The target is the DUF1307 domain-containing protein from Parvimonas.

Target sequence: MGMVACSGGNKKVLKVANEEELKKEEEKAKKEEEKTVKTFSKDFDTKSFIVEYKGDVVNKITMKSVLSFEKLKIKNEKDANAVIAKQKQVFATLGDSAKSEVKIENKNLVMTIVVDVAKMDVNKFNKSGILGGTLDANNFKSLKAFENNLIQNGYVEKK

Starting minibinder sequence: SLLSPEERRRIRDATIALMAPPGPDFAKPMPKGGSIERIIRRFGERVNEILVEIDEEEAAAAAQ

A model of the two together, with the target as the first chain:
């Protein structure tokens, strides 16, 4: 049924169907406006940013790194666990302006660094060195500014 | 058993690679402004600084 064959006789039905479709589109747009997520990646998805936002306001940024044991030149899970322990030492020095997790998945180390942009103290964050540390806060707080910067630097939006 | 110097270097290099994902040579000039690549590179530099300090402290302790 790729086409409506009933012309002239079903205007009320078509009107109701169009209003239902219009309402669905309005609800979908409203849901996307209220909360949405974008992912940008580079270097064959070994580097990515997951951006959570509402409208143009960025609420959270997750930087994700996925690297195989072979790429990291480590031998086994004992090495991987030592890397995880070392990464924890580094983050203890960086302070509490971001949270980080590292886990082992199928001979990969998967690290996330999460910045709660909505609650961040910009000056404290900038002094920490996390994600460069000297950013103009507008580059982190505006979705348009942040995604334009990513695209200009070779990141590609996934989906 | 204790980690050999080679094992310690391997773990340090892997930690740097994980936290500062592979990309442009950090010695090259960075783009001006708030470039995301500049941001990631500076983060990698800071991670390296911290790891060097940790390694120096561990080496000093092991020399006792």
């Amino acid at each position: 049924m790729g086409m409506v064959a009933c012309s002239g006789g079903n205007k009320k039905v078509l009107k109701v169907a169009n209003e239902e479709e219009l309402k669905k589109e309005e609800e979908k747009a409203k849901k996307e406006e209220e909360k949405t997520v974008k992912t940008f990646s580079k270097d064959f998805d070994t580097k990515s940013f997951i951006v959570e936002y509402k409208g143009d306001v960025v609420n959270k940024i997750t930087m994700k790194s996925v690297l195989s044991f072979e790429k990291l030149k480590i031998k086994n899970e004992k090495d991987a666990n030592a890397v995880i322990a070392k990464q924890k030492q580094v983050f203890a020095t960086l302070g509490d302006s971001a949270k980080s997790e590292v886990k082992i998945e199928n001979k990969n180390l998967v690290m996330t660094i999460v910045v709660d942009v909505a609650k961040m103290d910009v000056n404290k964050f900038n002094k920490s060195g996390i994600l460069g540390g000297t950013l103009d806060a507008n580059n982190f707080k505006s979705l348009k500014a942040f995604e334009n910067n990513l695209i200009q630097n070779g990141y590609v939006e996934k989906k | 058993s204790l980690l050999s110097p080679e094992e310690r270097r391997r773990i340090r290099d892997a930690t740097i690679a994980l936290m500062a994902p592979p990309g442009p040579d950090f010695a090259k000039p960075m783009p001006k402004g708030g470039s995301i690549e500049r941001i990631i590179r500076r983060f990698g530099e800071r991670v390296n600084e911290i790891l060097v300090e940790i390694d120096e402290e561990e080496a000093a302790a092991a020399a006792q």

Every structure and every change in binding described here was predicted by a computer model, and none was measured.

## Trial 1: Arg42, Val47 and Leu51

We begin with three swaps in the binder's second helix: Arg42 to Leu, Val47 to Arg and Leu51 to Arg. Arg42 had rested on the target's Gly132, Val47 on its Val90, and Leu51 on its Lys86 and Val90.

The variant came out far behind in the prediction, with no reliable pose. Arginines may have suited the greasy Val90 poorly, though no swap could be blamed alone.

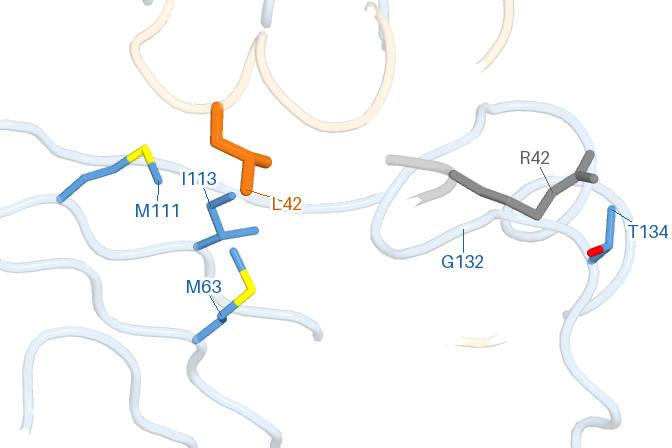
Arg42 to Leu on the earlier pose, near target Met63, Met111, Ile113, Gly132 and Thr134, with the old side chain gray, the new one orange and the target blue. Each close-up shows one of several predicted models, with close polar atoms joined by dashes; the discussion ignores those that don't recur across predictions.

## Trial 2: Leu18

Next came Leu18 to Ser, in the first helix. The leucine had nestled against the target's Val102, Leu109 and Met111, with a backbone hydrogen bond to its Ser65.

This was a poorer predicted binder. It docked differently, and Ser18 found no lasting partner. A small polar group probably could not fill that hydrophobic pocket.

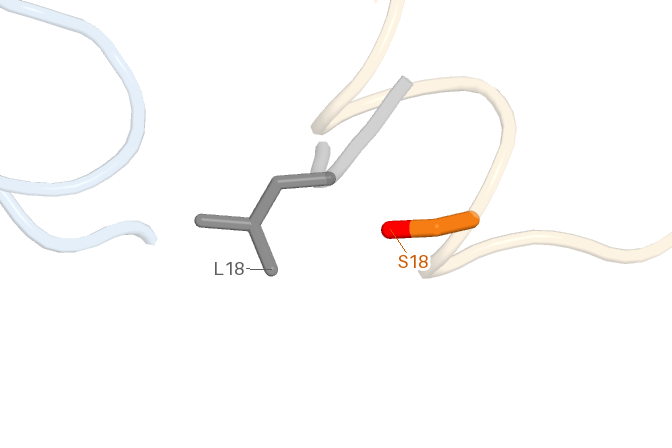
Leu18 to Ser, with the old binder overlaid on the new pose and no target residue in range.

## Trial 3: Leu18

Now consider Leu18 to Val, which put a shorter hydrophobic side chain in place of that same pocket-filling leucine.

By the model, it was far less likely to bind, and no dependable pose emerged. Being greasy was apparently not enough. Valine has less reach and branches next to the backbone, which helices tend to dislike.

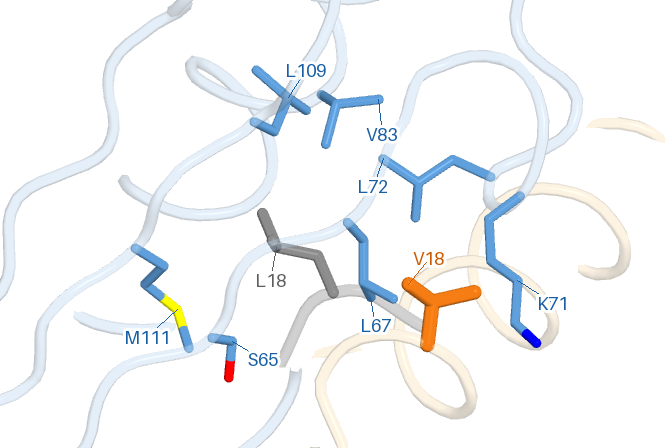
Leu18 to Val on the earlier pose, among target Ser65, Leu67, Leu72, Val83, Leu109 and Met111.

## Trial 4: Ile36 and Val47

The second helix received Ile36 to Tyr and Val47 to Trp. Ile36 had lain against the target's Phe49, Phe146, Asn149 and Leu150, and Val47 against its Val90.

The pair came out behind in the prediction. The pose shifted, Trp47 still met Val90, and Tyr36 had no stable contact. Binder Glu37 also lost its salt bridge to target Lys42. Vacating the aromatic patch plausibly contributed.

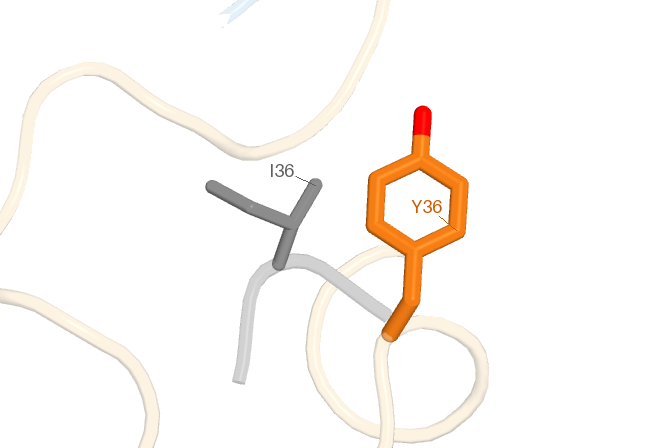
Ile36 to Tyr, with the old binder overlaid on the new pose and no target residue nearby.

## Trial 5: Ile11 and Gly23

Here the first helix took Ile11 to Val and Gly23 to Ala. Ile11 had touched the target's Asp79, Ala82 and Val83, while Gly23 only grazed its Asp43.

The result was a much poorer predicted binder that the model could not place with confidence. Trimming Ile11 may have loosened the packing, but the contacts did not explain so large a drop.

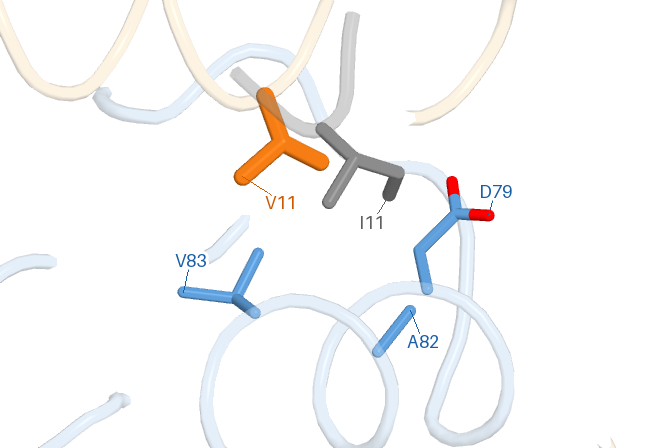
Ile11 to Val on the earlier pose, beside target Asp79, Ala82 and Val83.

## Trial 6: Arg10, Leu18 and Leu51

This trial combined Arg10 to Glu, Leu18 to Lys and Leu51 to Phe. Arg10 had formed a salt bridge with target Asp79, Leu18 had filled its pocket, and Leu51 had leaned on target Lys86 and Val90.

The variant fell far behind in the prediction and had no trustworthy pose. An acid facing Asp79 and a charge in a hydrophobic pocket were both plausible causes.

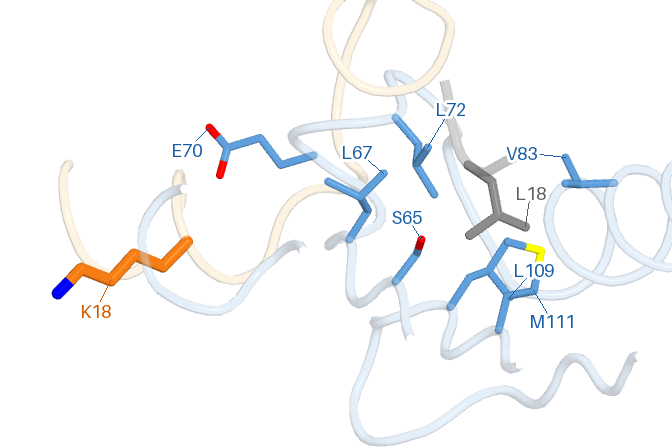
Leu18 to Lys on the earlier pose, among target Ser65, Leu67, Glu70, Leu72, Leu109 and Met111.

## Trial 7: Glu58

Late in the second helix came Glu58 to Ser. The glutamate had made a salt bridge with target Lys86.

The model judged this design less likely to bind. Ser58 held no contact, and distant hydrogen bonds went too, including binder Ser35's to target Asn153. The charge pair may have helped seat the whole binder.

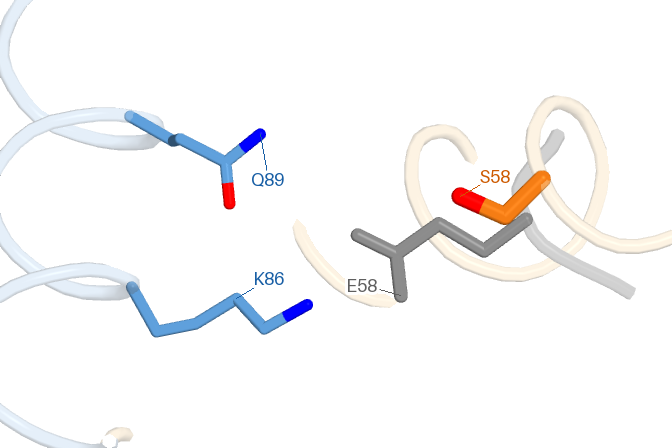
Glu58 to Ser, beside target Lys86 and Gln89.

## Trial 8: Gly23 and Pro31

Now take Gly23 to His, in the first helix, with Pro31 to Leu, in the loop between the helices. Gly23 had merely brushed target Asp43, and Pro31 had no regular partner.

This variant came out ahead in the prediction and became the working design. In a shifted pose, His23 lay against target Leu131. Leu31 met the target's Gly133, Thr134 and Leu135, with a backbone hydrogen bond to its Asn139. Engaging this target loop probably helped, though the credit could not be divided.

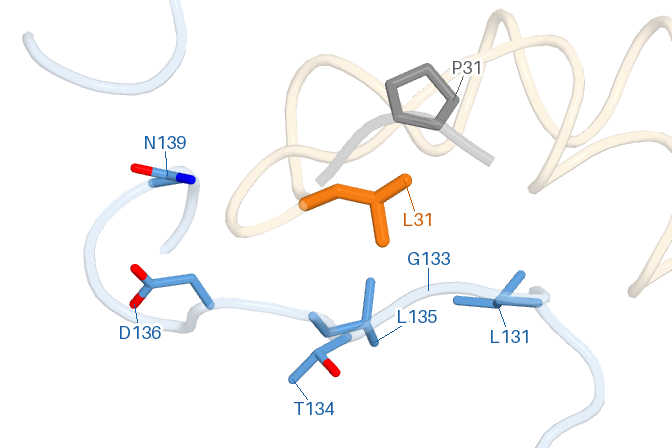
Pro31 to Leu, with the old binder overlaid on the new pose, near target Leu131, Gly133, Thr134, Leu135 and Asn139.

## Trial 9: Arg10 and Asp55

Two charges were reversed, one on each helix: Arg10 to Glu and Asp55 to Arg. Arg10 had paired with target Asp79, and Asp55 with target Lys86.

The variant was a far poorer predicted binder than the working design. It docked differently, with Arg55 now pairing with Asp79 and Glu10 just skimming target Lys73. The original charges had presumably helped orient the helices.

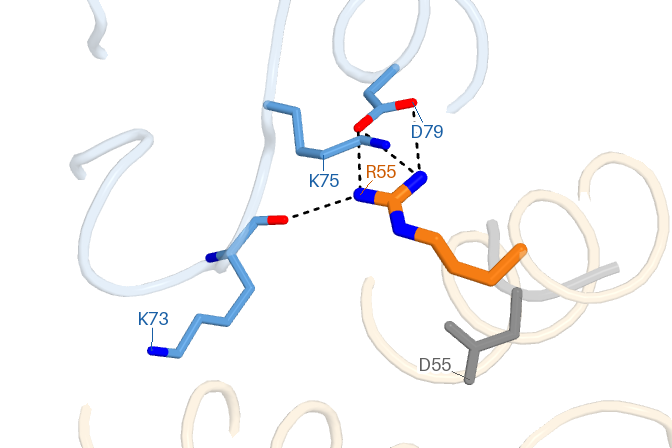
Asp55 to Arg, with the old binder overlaid on the new pose, near target Lys73, Lys75 and Asp79.

## Trial 10: Asp25

The next swap, Asp25 to Glu, lengthened an acid in the first helix. The aspartate had a salt bridge to target Lys47 but also sat near the like charge of target Asp43.

By the model, this version was more likely to bind, and it became the working design. Glu25 rested on target Asn153, while binder His23 gained the target's Phe49 and Leu150 and a hydrogen bond to its Asn149. Escaping Asp43, or the repacking nearby, may have supplied the gain.

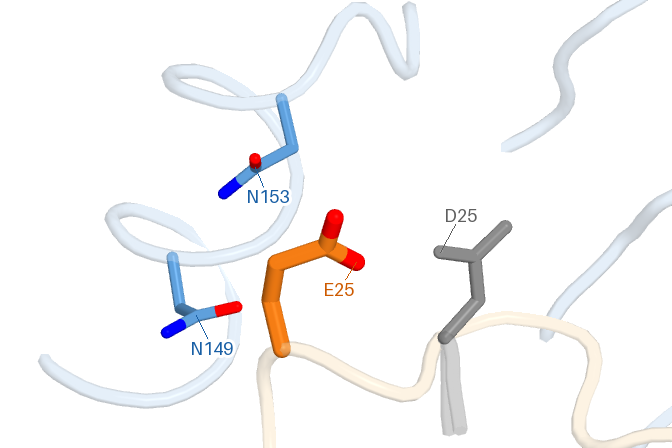
Asp25 to Glu, with the old binder overlaid on the new pose, beside target Asn149 and Asn153.

## Trial 11: Pro24, Met30 and Glu37

Then came Pro24 to Glu, Met30 to Phe and Glu37 to Pro. Only Met30, in the loop, had kept steady contact, lying on the target's Gly132 and Gly133.

This was a better predicted binder, and all three swaps entered the working design. Glu24 and Pro37 had no lasting contacts, but Phe30 settled among the target's Phe49, Phe140, Phe146, Asn149 and Leu150, much the same patch that binder Ile36 had first occupied. Aromatic packing was the likeliest reason, although the other swaps may have reshaped the backbone.

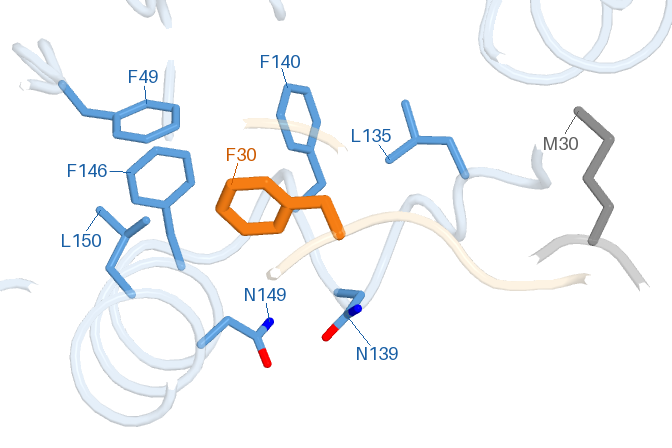
Met30 to Phe, with the old binder overlaid on the new pose, among target Phe49, Phe140, Phe146, Asn149 and Leu150.

## Trial 12: Ala17 and Phe43

Each helix took one swap: Ala17 to Pro and Phe43 to Tyr. Ala17 had lightly touched the target's Leu67 and Leu72, and Phe43 had rested on its Ile130.

The prediction put this variant far behind. Pro17 met target Leu72 and Tyr43 met target Leu131, so the contacts explained little. Proline may have strained the helix beside the binder's Leu18.

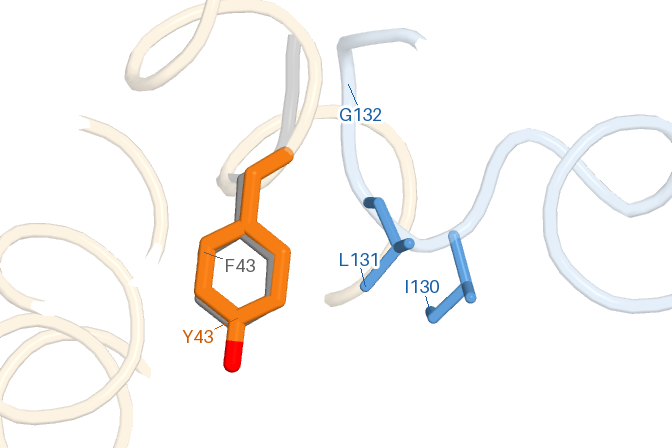
Phe43 to Tyr, near target Ile130, Leu131 and Gly132.

## Trial 13: Pro29, Leu31 and Ile39

The loop received Pro29 to Arg and Leu31 to Arg, and the second helix Ile39 to Leu. Pro29 had lain on the target's Asn149, Leu150 and Asn153, Leu31 on its Leu131 and Leu135, and Ile39 on its Gly132 and Gly133.

The model found this design much less likely to bind and gave no reliable pose. Long, charged side chains probably fitted badly against those target leucines.

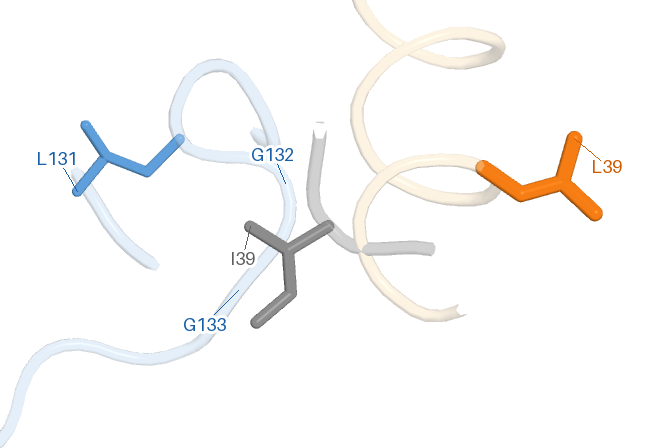
Ile39 to Leu on the earlier pose, beside target Leu131, Gly132 and Gly133.

## Trial 14: Leu18, Phe26 and Lys32

Here we have Leu18 to Gln, Phe26 to His and Lys32 to Glu. Leu18 had occupied its usual pocket, Phe26 had touched the target's Met63, Leu135 and Phe140, and Lys32 had bonded backbone to backbone with its Thr134.

This was a much poorer predicted binder. The pose changed, and none of the new residues kept a contact. Making two hydrophobic anchors more polar was the probable cause.

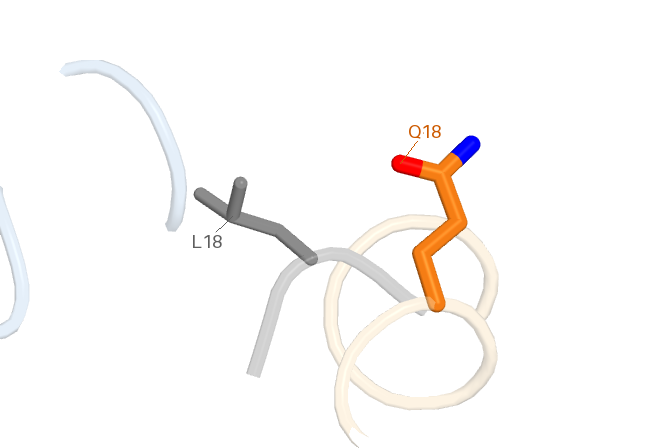
Leu18 to Gln, with the old binder overlaid on the new pose and no target residue close enough to draw.

## Trial 15: Leu18, Ile39 and Ile54

Next were Leu18 to Ile, Ile39 to Ser and Ile54 to Gln. The old residues had touched, respectively, the target's Val102 pocket, its Gly132 and Gly133, and its Gln89.

The variant landed far behind in the prediction. Ile18 kept target Leu109 and Met111 but traded Val102 for Leu67. Ser39 hardly reached the target, and Gln54 stayed on Gln89. As with valine, branching at position 18 may have hurt, though it was not isolated here.

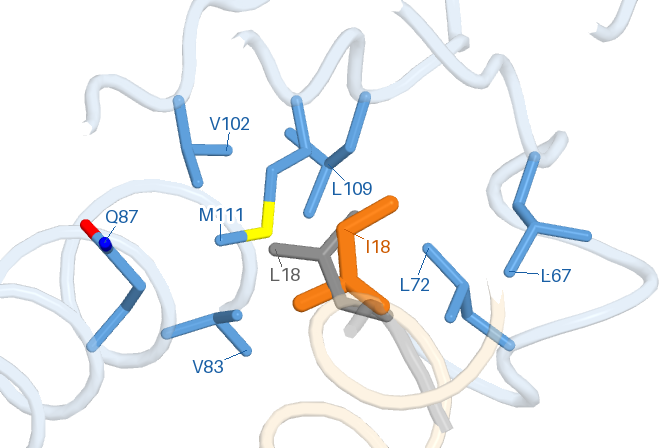
Leu18 to Ile, among target Leu67, Val102, Leu109 and Met111.

## Trial 16: Ile39 and Arg42

Two neighbors on the second helix changed: Ile39 to Leu and Arg42 to Glu. Ile39 had covered target Gly132 and Gly133, and Arg42 had hydrogen-bonded to the Gly132 backbone.

By the model, the variant was far less likely to bind. Leu39 kept only Gly132, and Glu42 lost touch with the target. Glutamate cannot donate a hydrogen bond to a backbone carbonyl, which may account for part of the drop.

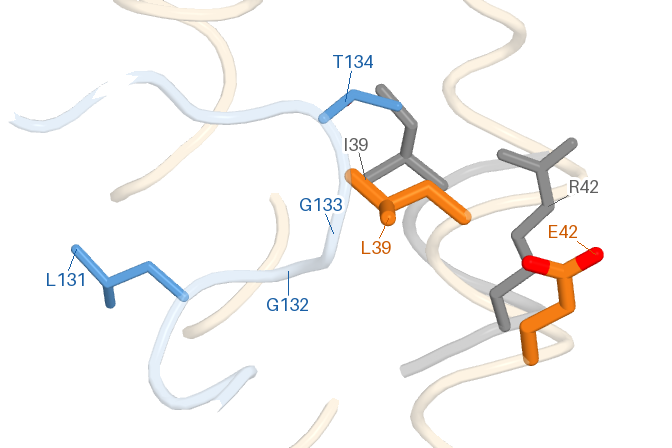
Ile39 to Leu and Arg42 to Glu, beside target Leu131, Gly132, Gly133 and Thr134.

## Trial 17: Glu25, Ile39 and Val47

This trial joined Glu25 to Gln, Ile39 to Thr and Val47 to Trp. In the working design, Glu25 had salt bridges to the target's Lys42 and Lys47, Ile39 lay on the glycine pair, and Val47 grazed target Val90 and Ile130.

The prediction came out about level, so the working design stayed. Gln25 gave up the salt bridges but hydrogen-bonded to target Ser48's backbone, and Thr39 kept Gly132. Trp47 spread across the target's Val90, Phe91 and Ile130. Gains and losses may have canceled.

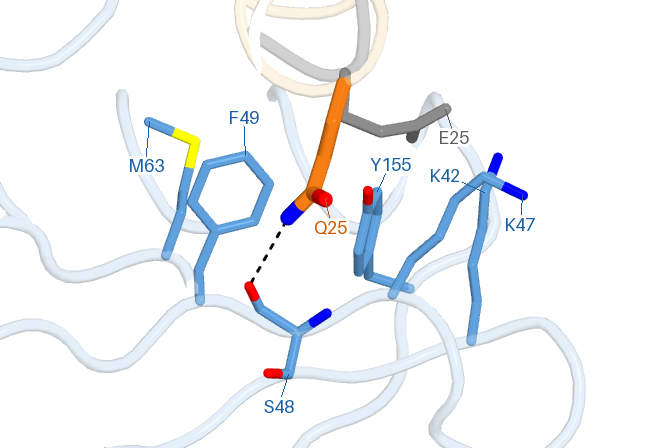
Glu25 to Gln, near target Lys42, Lys47, Ser48, Phe49, Met63 and Tyr155.

## Trial 18: Phe30 and Leu31

Phe30 to Met and Leu31 to Pro restored the loop's original residues. Phe30 had filled the aromatic patch, and Leu31 had touched target Leu131 and Leu135.

The variant was a far poorer predicted binder. The pose shifted, and neither Met30 nor Pro31 held a contact. That suggested the pair had been anchoring the loop, without separating their shares.

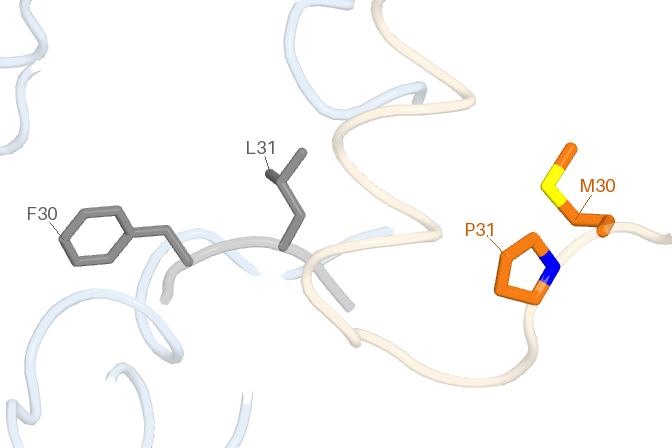
Phe30 to Met and Leu31 to Pro, with the old binder overlaid on the new pose and no target residue in range.

## What this target wants

The best design came from trial 11 and carried Gly23 to His, Pro24 to Glu, Asp25 to Glu, Met30 to Phe, Pro31 to Leu and Glu37 to Pro. It came out far ahead of the start in the prediction, with a confidently modelled interface.

Final sequence: SLLSPEERRRIRDATIALMAPPHEEFAKPFLKGGSIPRIIRRFGERVNEILVEIDEEEAAAAAQ

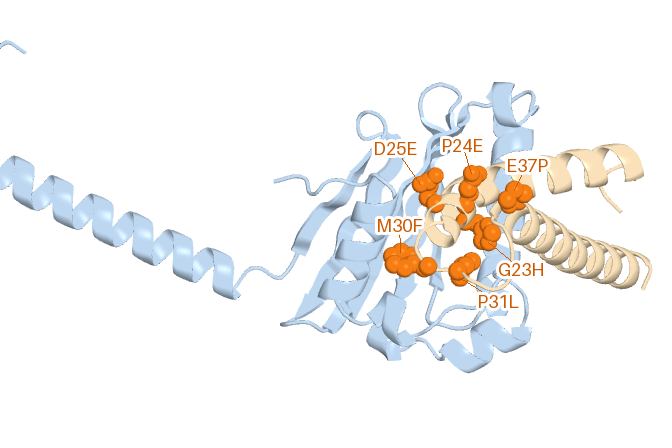
The whole final complex, with the target pale blue, the binder pale orange and the side chains that differ from the start as orange spheres.

So what did the predictions favor? First, fitted hydrophobic anchors: binder Leu18 against target Val102, Leu109 and Met111; binder Phe26 against target Met63, Leu135 and Phe140; binder Phe30 in the target's aromatic patch; and binder Leu31 on target Leu131 and Leu135. Second, matching charges: binder Arg10 opposite target Asp79, and binder Asp55 and Glu58 opposite target Lys86. They also preferred Glu to Asp at binder position 25, though a design with Gln there held level. Third, hydrogen bonds to the target's backbone from Leu131 to Thr134, supplied by binder His23, Arg42 and Lys32.

Much of this rested on combined swaps, but the predictions argued against shrinking Leu18, putting polar or charged residues at the anchors, and removing or reversing the charges that faced the target's Asp79 and Lys86.